# Mutating a minibinder against an L,D-transpeptidase domain

The target, an L,D-transpeptidase catalytic domain-containing protein from Pseudomonadota: MEIVVSPEGWIDWGAGRRRCALGKGGVRPDKREGDGATPAGRFPLRRALYRPDHGPAPATALPCAAIAPEDGWGDDPADPAAYNRPVRLPHPARHERMWRDDALYDLVIVIGHNDDPPVPGLGSAVFVHLARPDWGPTEGCVALTRADMLELLAAAAPGDALVVMQP

The starting binder, 73 residues long: VDFDNLDPVEQFIKSLMLEKLRKLIDYYDEEGIRGPSDAELDDLMDRMFEQMRANKDYYARLYERAQRRRRQQ

Backbone model:
């Protein structure tokens, strides 16, 4: 299955077009760390992550793991060993906390962007996650409603891909 | 879930679900990672089927498209 994302802010996996939020830098094939862009290209779905304190594990045929308070994600180009990889907190280099204070990472799909192997500086932590209530832009992730994310997760399986169309 | 008493769209949903779960099992086998137990799989099957059936109109449209393709072959 291919899950199509447009630069205009829609997502479709065969269920019809649904709204999504994209990076504040728009869609770019040449994404770099910190540019706020959503990368154009084809990205395998790797796994689902969920907040076990905010809800049950999603029903999905993706490999699925609970987020823990100690889970981070390396995003520091100067730390190549951990760049665009899970890290255990506390971590000395720059990183994201996966255990957020908001609901954005209640459901996450990890995708195969710059991960085989990660190249420092070409972008990190590009996920599919939940949209903000105000539909504000992301820093490069693809964001959709909780209801649409649950439908997508139920339809997804290993070998499926996110396809972000070029502008 | 009573998988022995399904209408045609629900039987289609079940077939899609089983195909997706086979891909998950194949993934764990290829990666050399311990996959879900039989009990975990049974629980996942029930939850996936209920989630997919909650969107029955979407799967009914997929079913109708699949039936049209079969008639054209």
């Amino acid at each position: 299955m291919e899950i199509v994302v447009s630069p205009e802010g829609w997502i479709d996996w065969g269920a019809g077009r649904r709204r999504c939020a994209l990076g504040k830098g728009g869609v770019r094939p040449d994404k770099r760390e910190g540019d706020g862009a959503t990368p154009a290209g084809r990205f395998p779905l790797r796994r689902a992550l969920y907040r076990p304190d905010h809800g049950p594990a999603p029903a999905t045929a993706l490999p699925c793991a609970a987020i823990a308070p100690e889970d981070g994600w390396g995003d520091d180009p100067a730390d190549p060993a951990a760049y665009n990889r899970p890290v255990r907190l506390p971590h000395p280099a720059r990183h994201e906390r996966m255990w957020r204070d908001d609901a954005l990472y209640d459901l996450v799909i990890v995708i195969g962007h710059n991960d085989d192997p990660p190249v420092p500086g070409l972008g990190s932590a590009v996920f599919v996650h939940l949209a903000r209530p105000d539909w504000g832009p992301t820093e490069g992730c693809v964001a959709l409603t909780r209801a649409d994310m649950l439908e997508l997760l139920a339809a997804a399986a290993p070998g499926d891909a996110l396809v972000v169309m070029q502008p | 879930v009573d998988f022995d008493n399904l209408d045609p769209v629900e039987q289609f949903i079940k077939s899609l679900m089983l195909e997706k779960l086979r891909k998950l099992i194949d993934y764990y086998d290829e990666e050399g990672i311990r996959g879900p137990s039989d009990a975990e799989l049974d629980d996942l099957m029930d939850r996936m089927f209920e989630q997919m059936r909650a969107n029955k109109d979407y799967y009914a449209r997929l079913y109708e498209r699949a039936q049209r393709r079969r008639r054209q072959q």

The site consists mostly of target loops, W13–A15, A57–P63 and A156–D160, beside a helix bearing E151, A154 and A155. Rich in alanine and proline, it offers small nonpolar surfaces and exposed backbone. The binder meets it with three helices and a loop.

All structures and outcomes here are a model's predictions, not measurements. Each step mutates the parent, the best design so far.

## 1. L24Y/N55M

This pair is predicted to weaken binding severely. In the parent, L24 of helix 1 rests against target A61 and P63, while loop residue N55 hydrogen-bonds to target E151. The mutant has no reliable placement. Either tyrosine's bulk or the loss of the polar amide could be responsible.

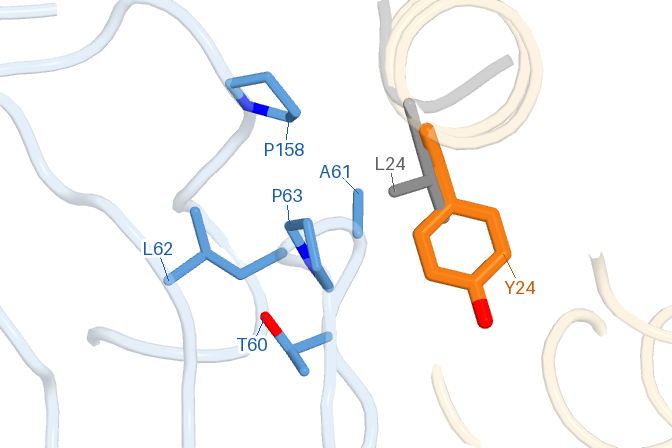
L24Y near target A61 and P63, with the old side chain gray, the new one orange and target residues blue. Only one of the repeated predictions is pictured each time, with dashes for its possible hydrogen bonds; a bond that most other predictions lack is treated as absent in the text.

## 2. L24V

Predicted binding is greatly reduced, and the model cannot settle on a complex. Valine is still nonpolar, but it is shorter and branches next to the backbone. The contact with target A61 and P63 seems to depend on shape as well as hydrophobicity.

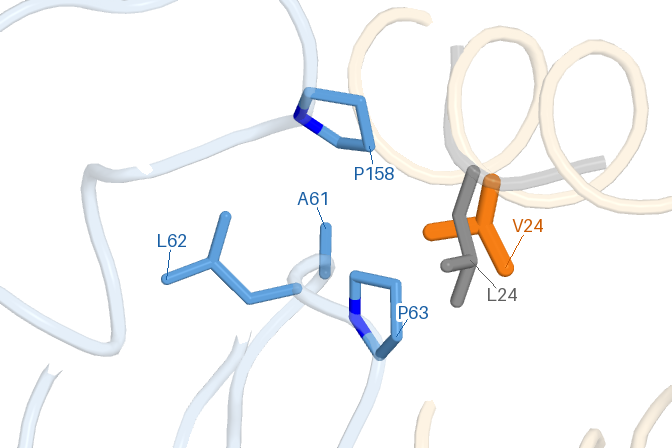
L24V overlaid on the parent's pose, beside target A61 and P63.

## 3. Y27P

The mutant is predicted to bind far worse. Y27 lies against target P63 and P158, a favorable pairing of aromatic and proline rings. Proline removes that broad face and probably distorts helix 1, and no dependable pose remains.

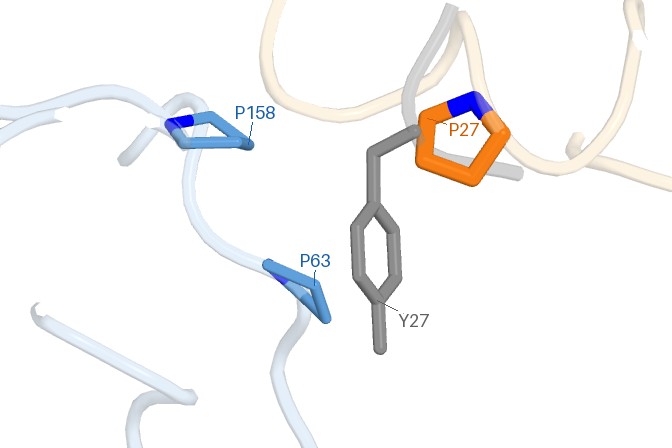
Y27P overlaid on the parent's pose, with target P63 and P158.

## 4. R47M

By the model, this variant is much less likely to bind. R47, in helix 2, hydrogen-bonds to the backbone of target A57, which methionine's side chain cannot do. The binder adopts a different pose, with M47 against target V119, suggesting that arginine helps fix its position.

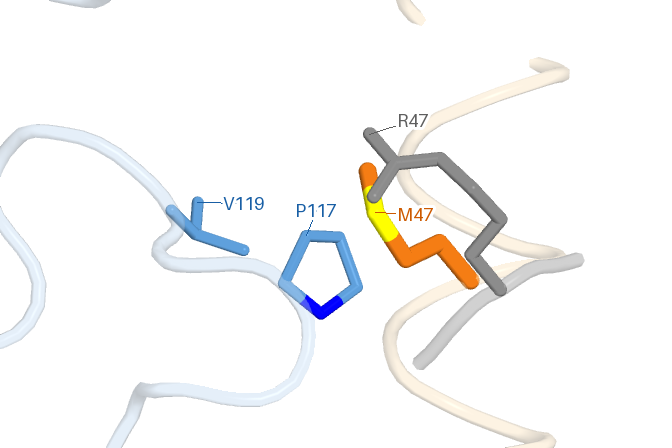
R47M near target P117 and V119, with the parent overlaid on the new pose.

## 5. L24W

Tryptophan is predicted to bind much more weakly, with no convincing arrangement on the target. Its rigid double ring probably cannot fit where leucine meets target A61 and P63.

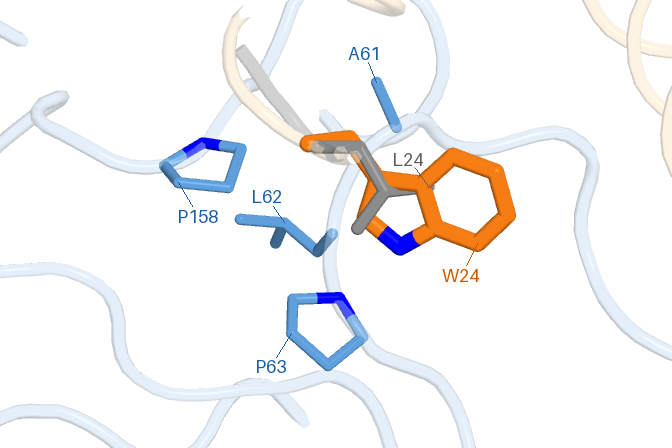
L24W overlaid on the parent's pose, next to target A61 and P63.

## 6. Y58Q/Y59V

Predicted binding is reduced. In helix 3, Y58 covers target G14 and A15, whereas Q58 reaches only A15. Y59 grazes target A155, and V59 makes no lasting contact. Lost aromatic surface may explain the decline, though the mutations' shares cannot be separated.

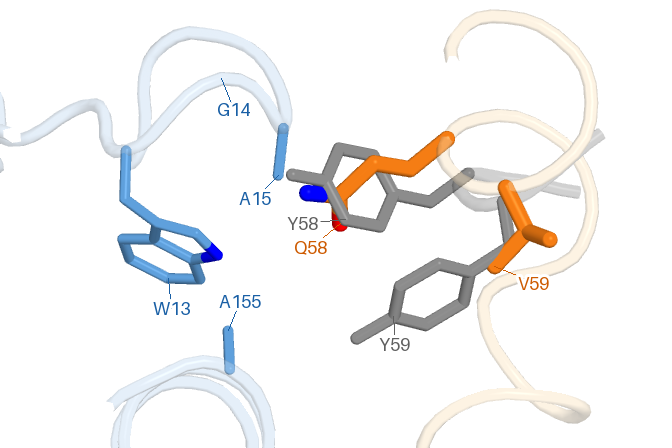
Y58Q/Y59V with target W13, G14, A15 and A155.

## 7. K20F

This mutation is predicted to weaken binding sharply. K20, in helix 1, lies along target A155 and A157 and hydrogen-bonds to the A155 backbone. Phenylalanine offers nonpolar surface without a donor or lysine's flexibility, which may be why the pose becomes uncertain.

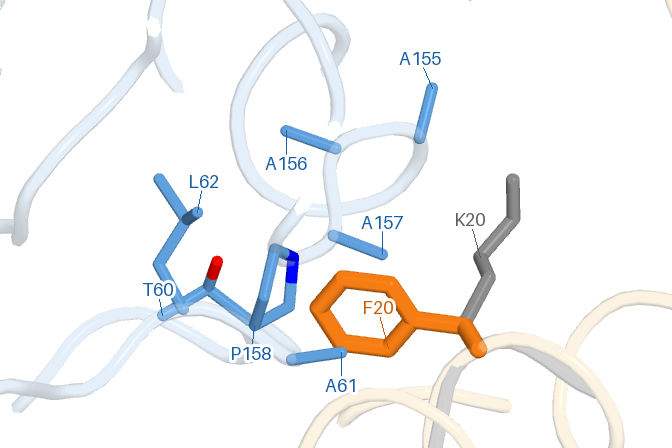
K20F overlaid on the parent's pose, near target A155 and A157.

## 8. K23Y/Q51L

The double mutant is predicted to bind far worse. In the parent, K23 of helix 1 touches target A157, and Q51 of helix 2 touches target A154. Both flexible, polar side chains give way to more hydrophobic ones, but with no trustworthy pose, neither can be singled out.

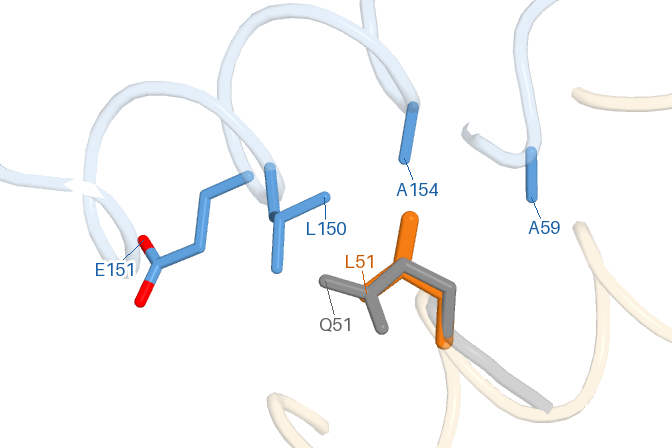
Q51L overlaid on the parent's pose, near target E151 and A154.

## 9. L24Y

On its own, tyrosine is predicted to bind much more weakly. Leucine's fit against target A61 and P63 again gives way to an unresolved complex. L24Y is therefore enough to account for step 1, leaving N55M's effect unknown.

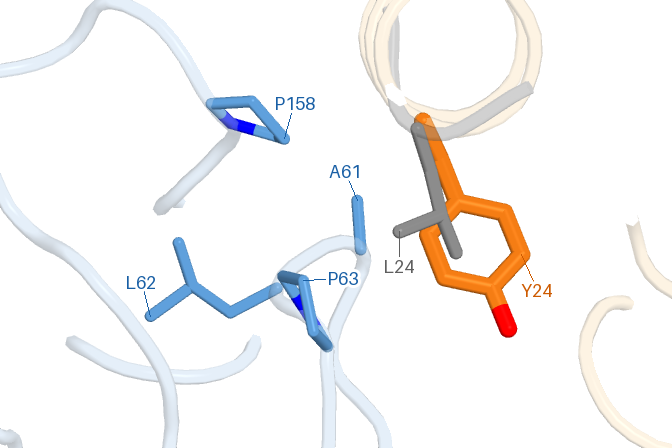
L24Y beside target A61, L62 and P63.

## 10. L24D

Predicted binding falls steeply, and the model finds no clear way to dock the binder. Aspartate would put a short, charged group against nonpolar target A61 and P63, probably shedding water without gaining a partner.

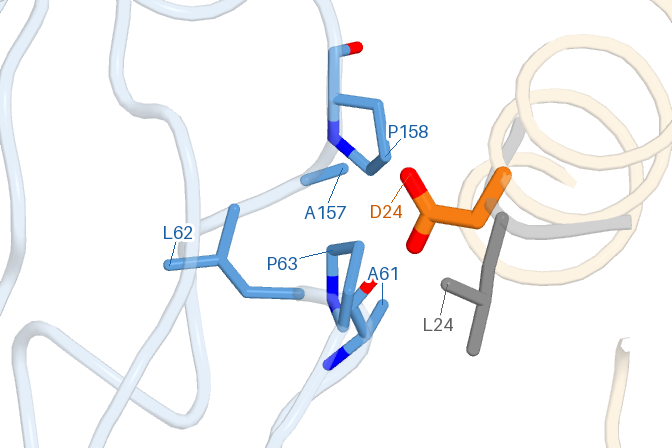
L24D overlaid on the parent's pose, near target A61 and P63.

## 11. L24Y/Y58F

This combination is far less likely to bind, by the model. Phenylalanine retains the ring that covers target G14 and A15, but no secure pose emerges. Since L24Y alone has the same effect, this says little about Y58's hydroxyl.

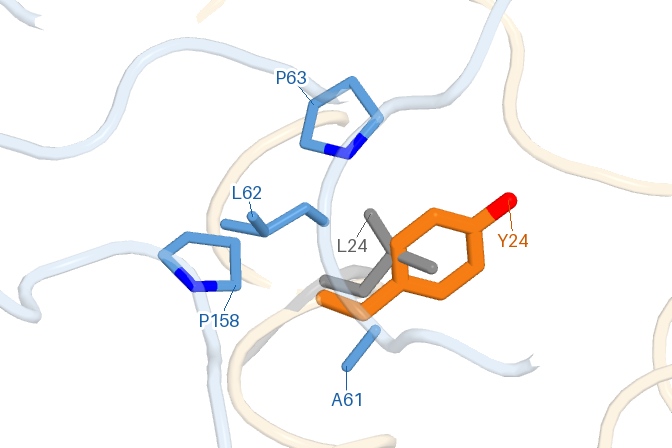
L24Y, from the double mutant, with target A61 and P63.

## 12. Y27V/M48F

Together these are predicted to weaken binding greatly, leaving the placement in doubt. Valine removes the ring lying on target P63 and P158. Phenylalanine stiffens and enlarges the helix 2 side chain that meets target A59, T60 and A61. Either could disrupt the fit.

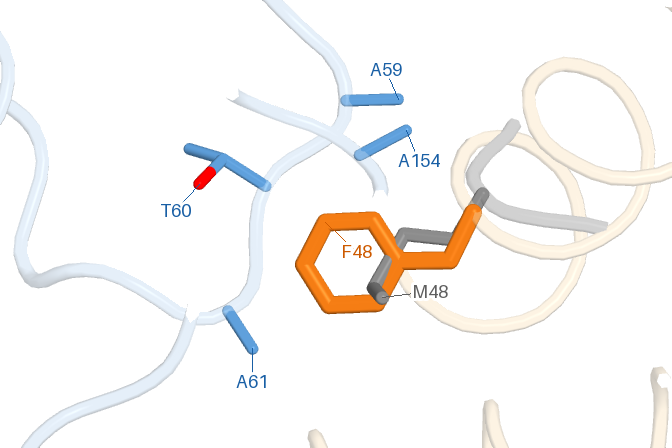
M48F overlaid on the parent's pose, with target A59, T60, A61 and A154.

## 13. M17A/N55H

Predicted binding is improved. H55 keeps asparagine's hydrogen bond to target E151 and also packs against that residue, while binder L44 gains contact with target T60. Position 17, in helix 1, has no persistent target contact before or after. Histidine's polar ring is the more visible explanation, but M17A could contribute indirectly. Both mutations carry forward into the new parent.

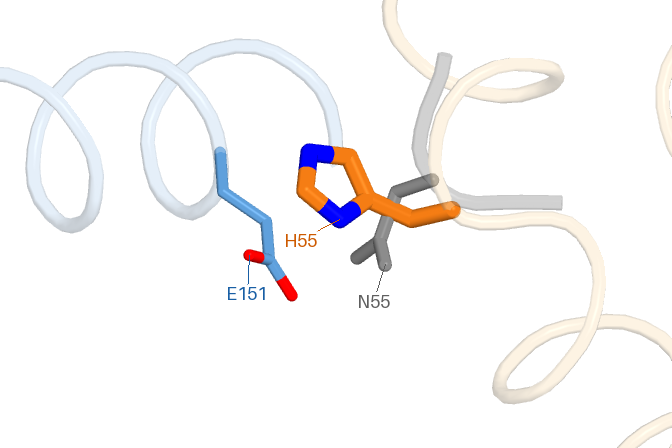
N55H beside target E151.

## 14. E30P/I33F

This variant is predicted to bind much worse. Neither position holds a steady target contact before or after, yet the pose shifts, so direct contacts do not explain the result. Proline in helix 1 or a bulkier residue in the following loop may alter the binder's own shape.

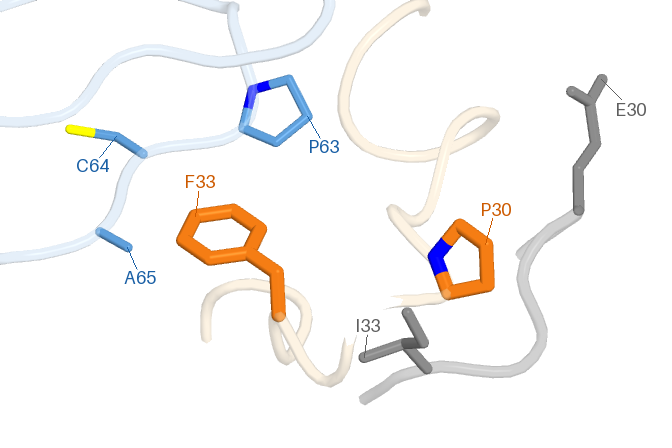
E30P/I33F near target P63, C64 and A65, with the parent overlaid on the new pose.

## 15. K23R

Arginine is predicted to strengthen binding. Lysine touches only target A157. R23 keeps that contact, lies against P158, hydrogen-bonds to its backbone and forms a salt bridge with target D160. The longer reach and broad guanidinium group plausibly allow this without changing the charge. Binder Y58 also gains contact with target W13, and K23R joins the parent.

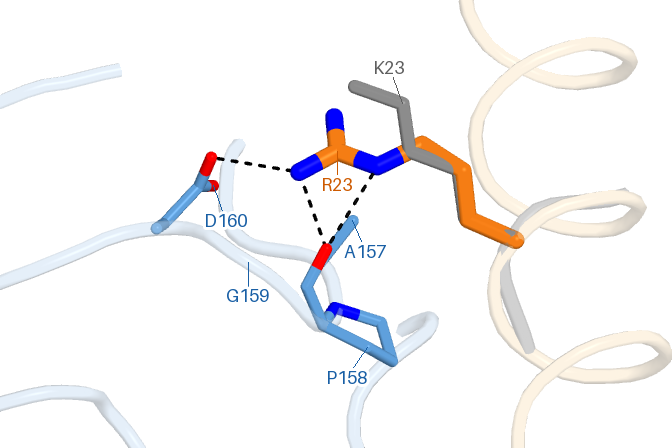
K23R with target A157, P158, G159 and D160.

## 16. L24I

Isoleucine is predicted to bind far more weakly, without a well-defined pose. It matches leucine in size and hydrophobicity but branches closer to the backbone. Alongside the other substitutions here, this suggests that target A61 and P63 select for leucine's particular shape.

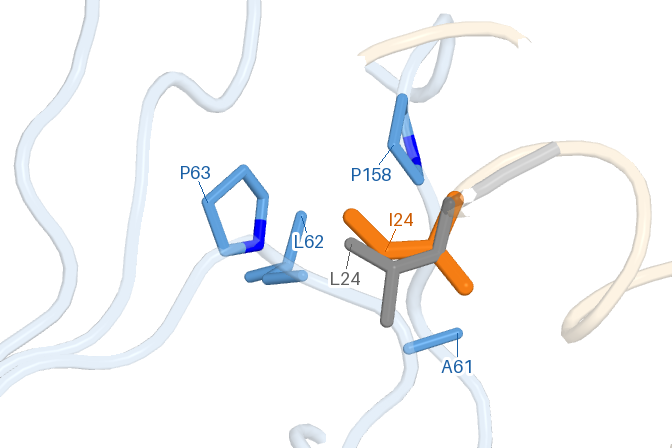
L24I beside target A61, L62 and P63.

## 17. F3Y

Predicted binding is essentially unchanged. Neither ring, in the binder's N-terminal loop, makes sustained contact with the target, so the added hydroxyl has no evident partner there. The parent keeps F3.

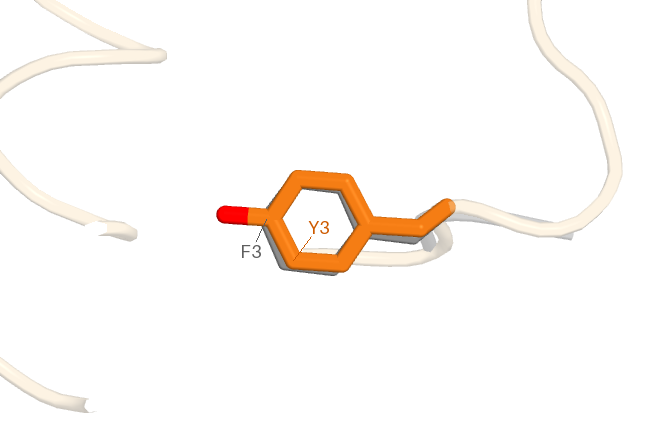
F3Y, with no target residue close enough to be drawn.

## 18. M48L

The mutant is predicted to bind more tightly. M48 lies against target A59, T60 and A61, whereas L48 meets target A154 instead. Leucine is compact, less flexible and well suited to a helix, so it may seat more neatly, although the contacts alone do not explain the gain. M48L is kept.

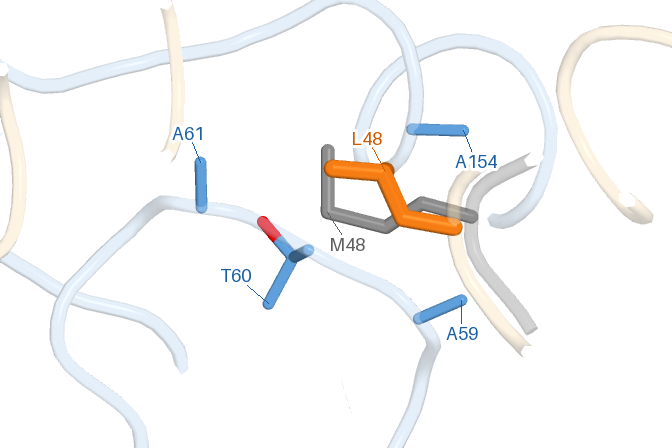
M48L among target A59, T60, A61 and A154.

## The final design

The best design carries M17A/K23R/M48L/N55H. It is predicted to bind far better than the starting binder, and the model is confident in its interface.

Its sequence: VDFDNLDPVEQFIKSLALEKLRRLIDYYDEEGIRGPSDAELDDLMDRLFEQMRAHKDYYARLYERAQRRRRQQ

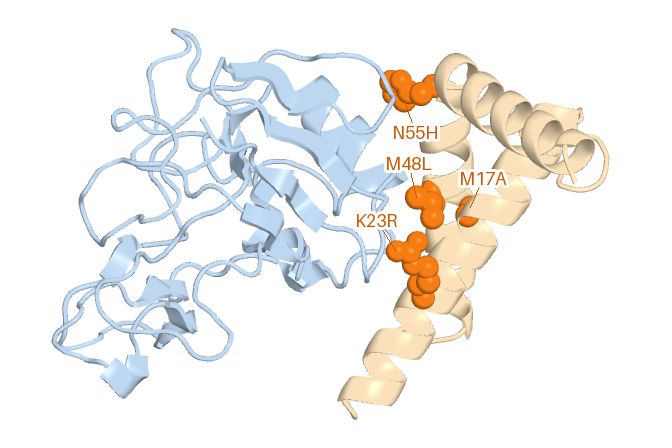
The whole final complex, with the target pale blue, the binder pale orange and the mutated side chains as orange spheres.

## What this target wants from a binder

The predictions favor closely fitted nonpolar contacts from helix 1: leucine at 24 against target A61 and P63, Y27 across target P63 and P158, and Y28 beside P63. In helix 2, they prefer leucine to methionine at 48, where it joins Q51 against target A154.

Around these, they favor side chains that donate hydrogen bonds. K20 and R47 reach the target backbone at A155 and A57, and R23 engages both the P158 backbone and the charge of target D160. H55, tested only alongside M17A, pairs with target E151. In the final design, Y58 covers target W13–A15 and hydrogen-bonds to the W13 backbone.

The predictions argue against aromatic, charged or beta-branched replacements for L24, nonpolar replacements for K20 or R47, and proline within helix 1. More tentatively, since the evidence comes from a paired mutation, they favor keeping the tyrosines at 58 and 59.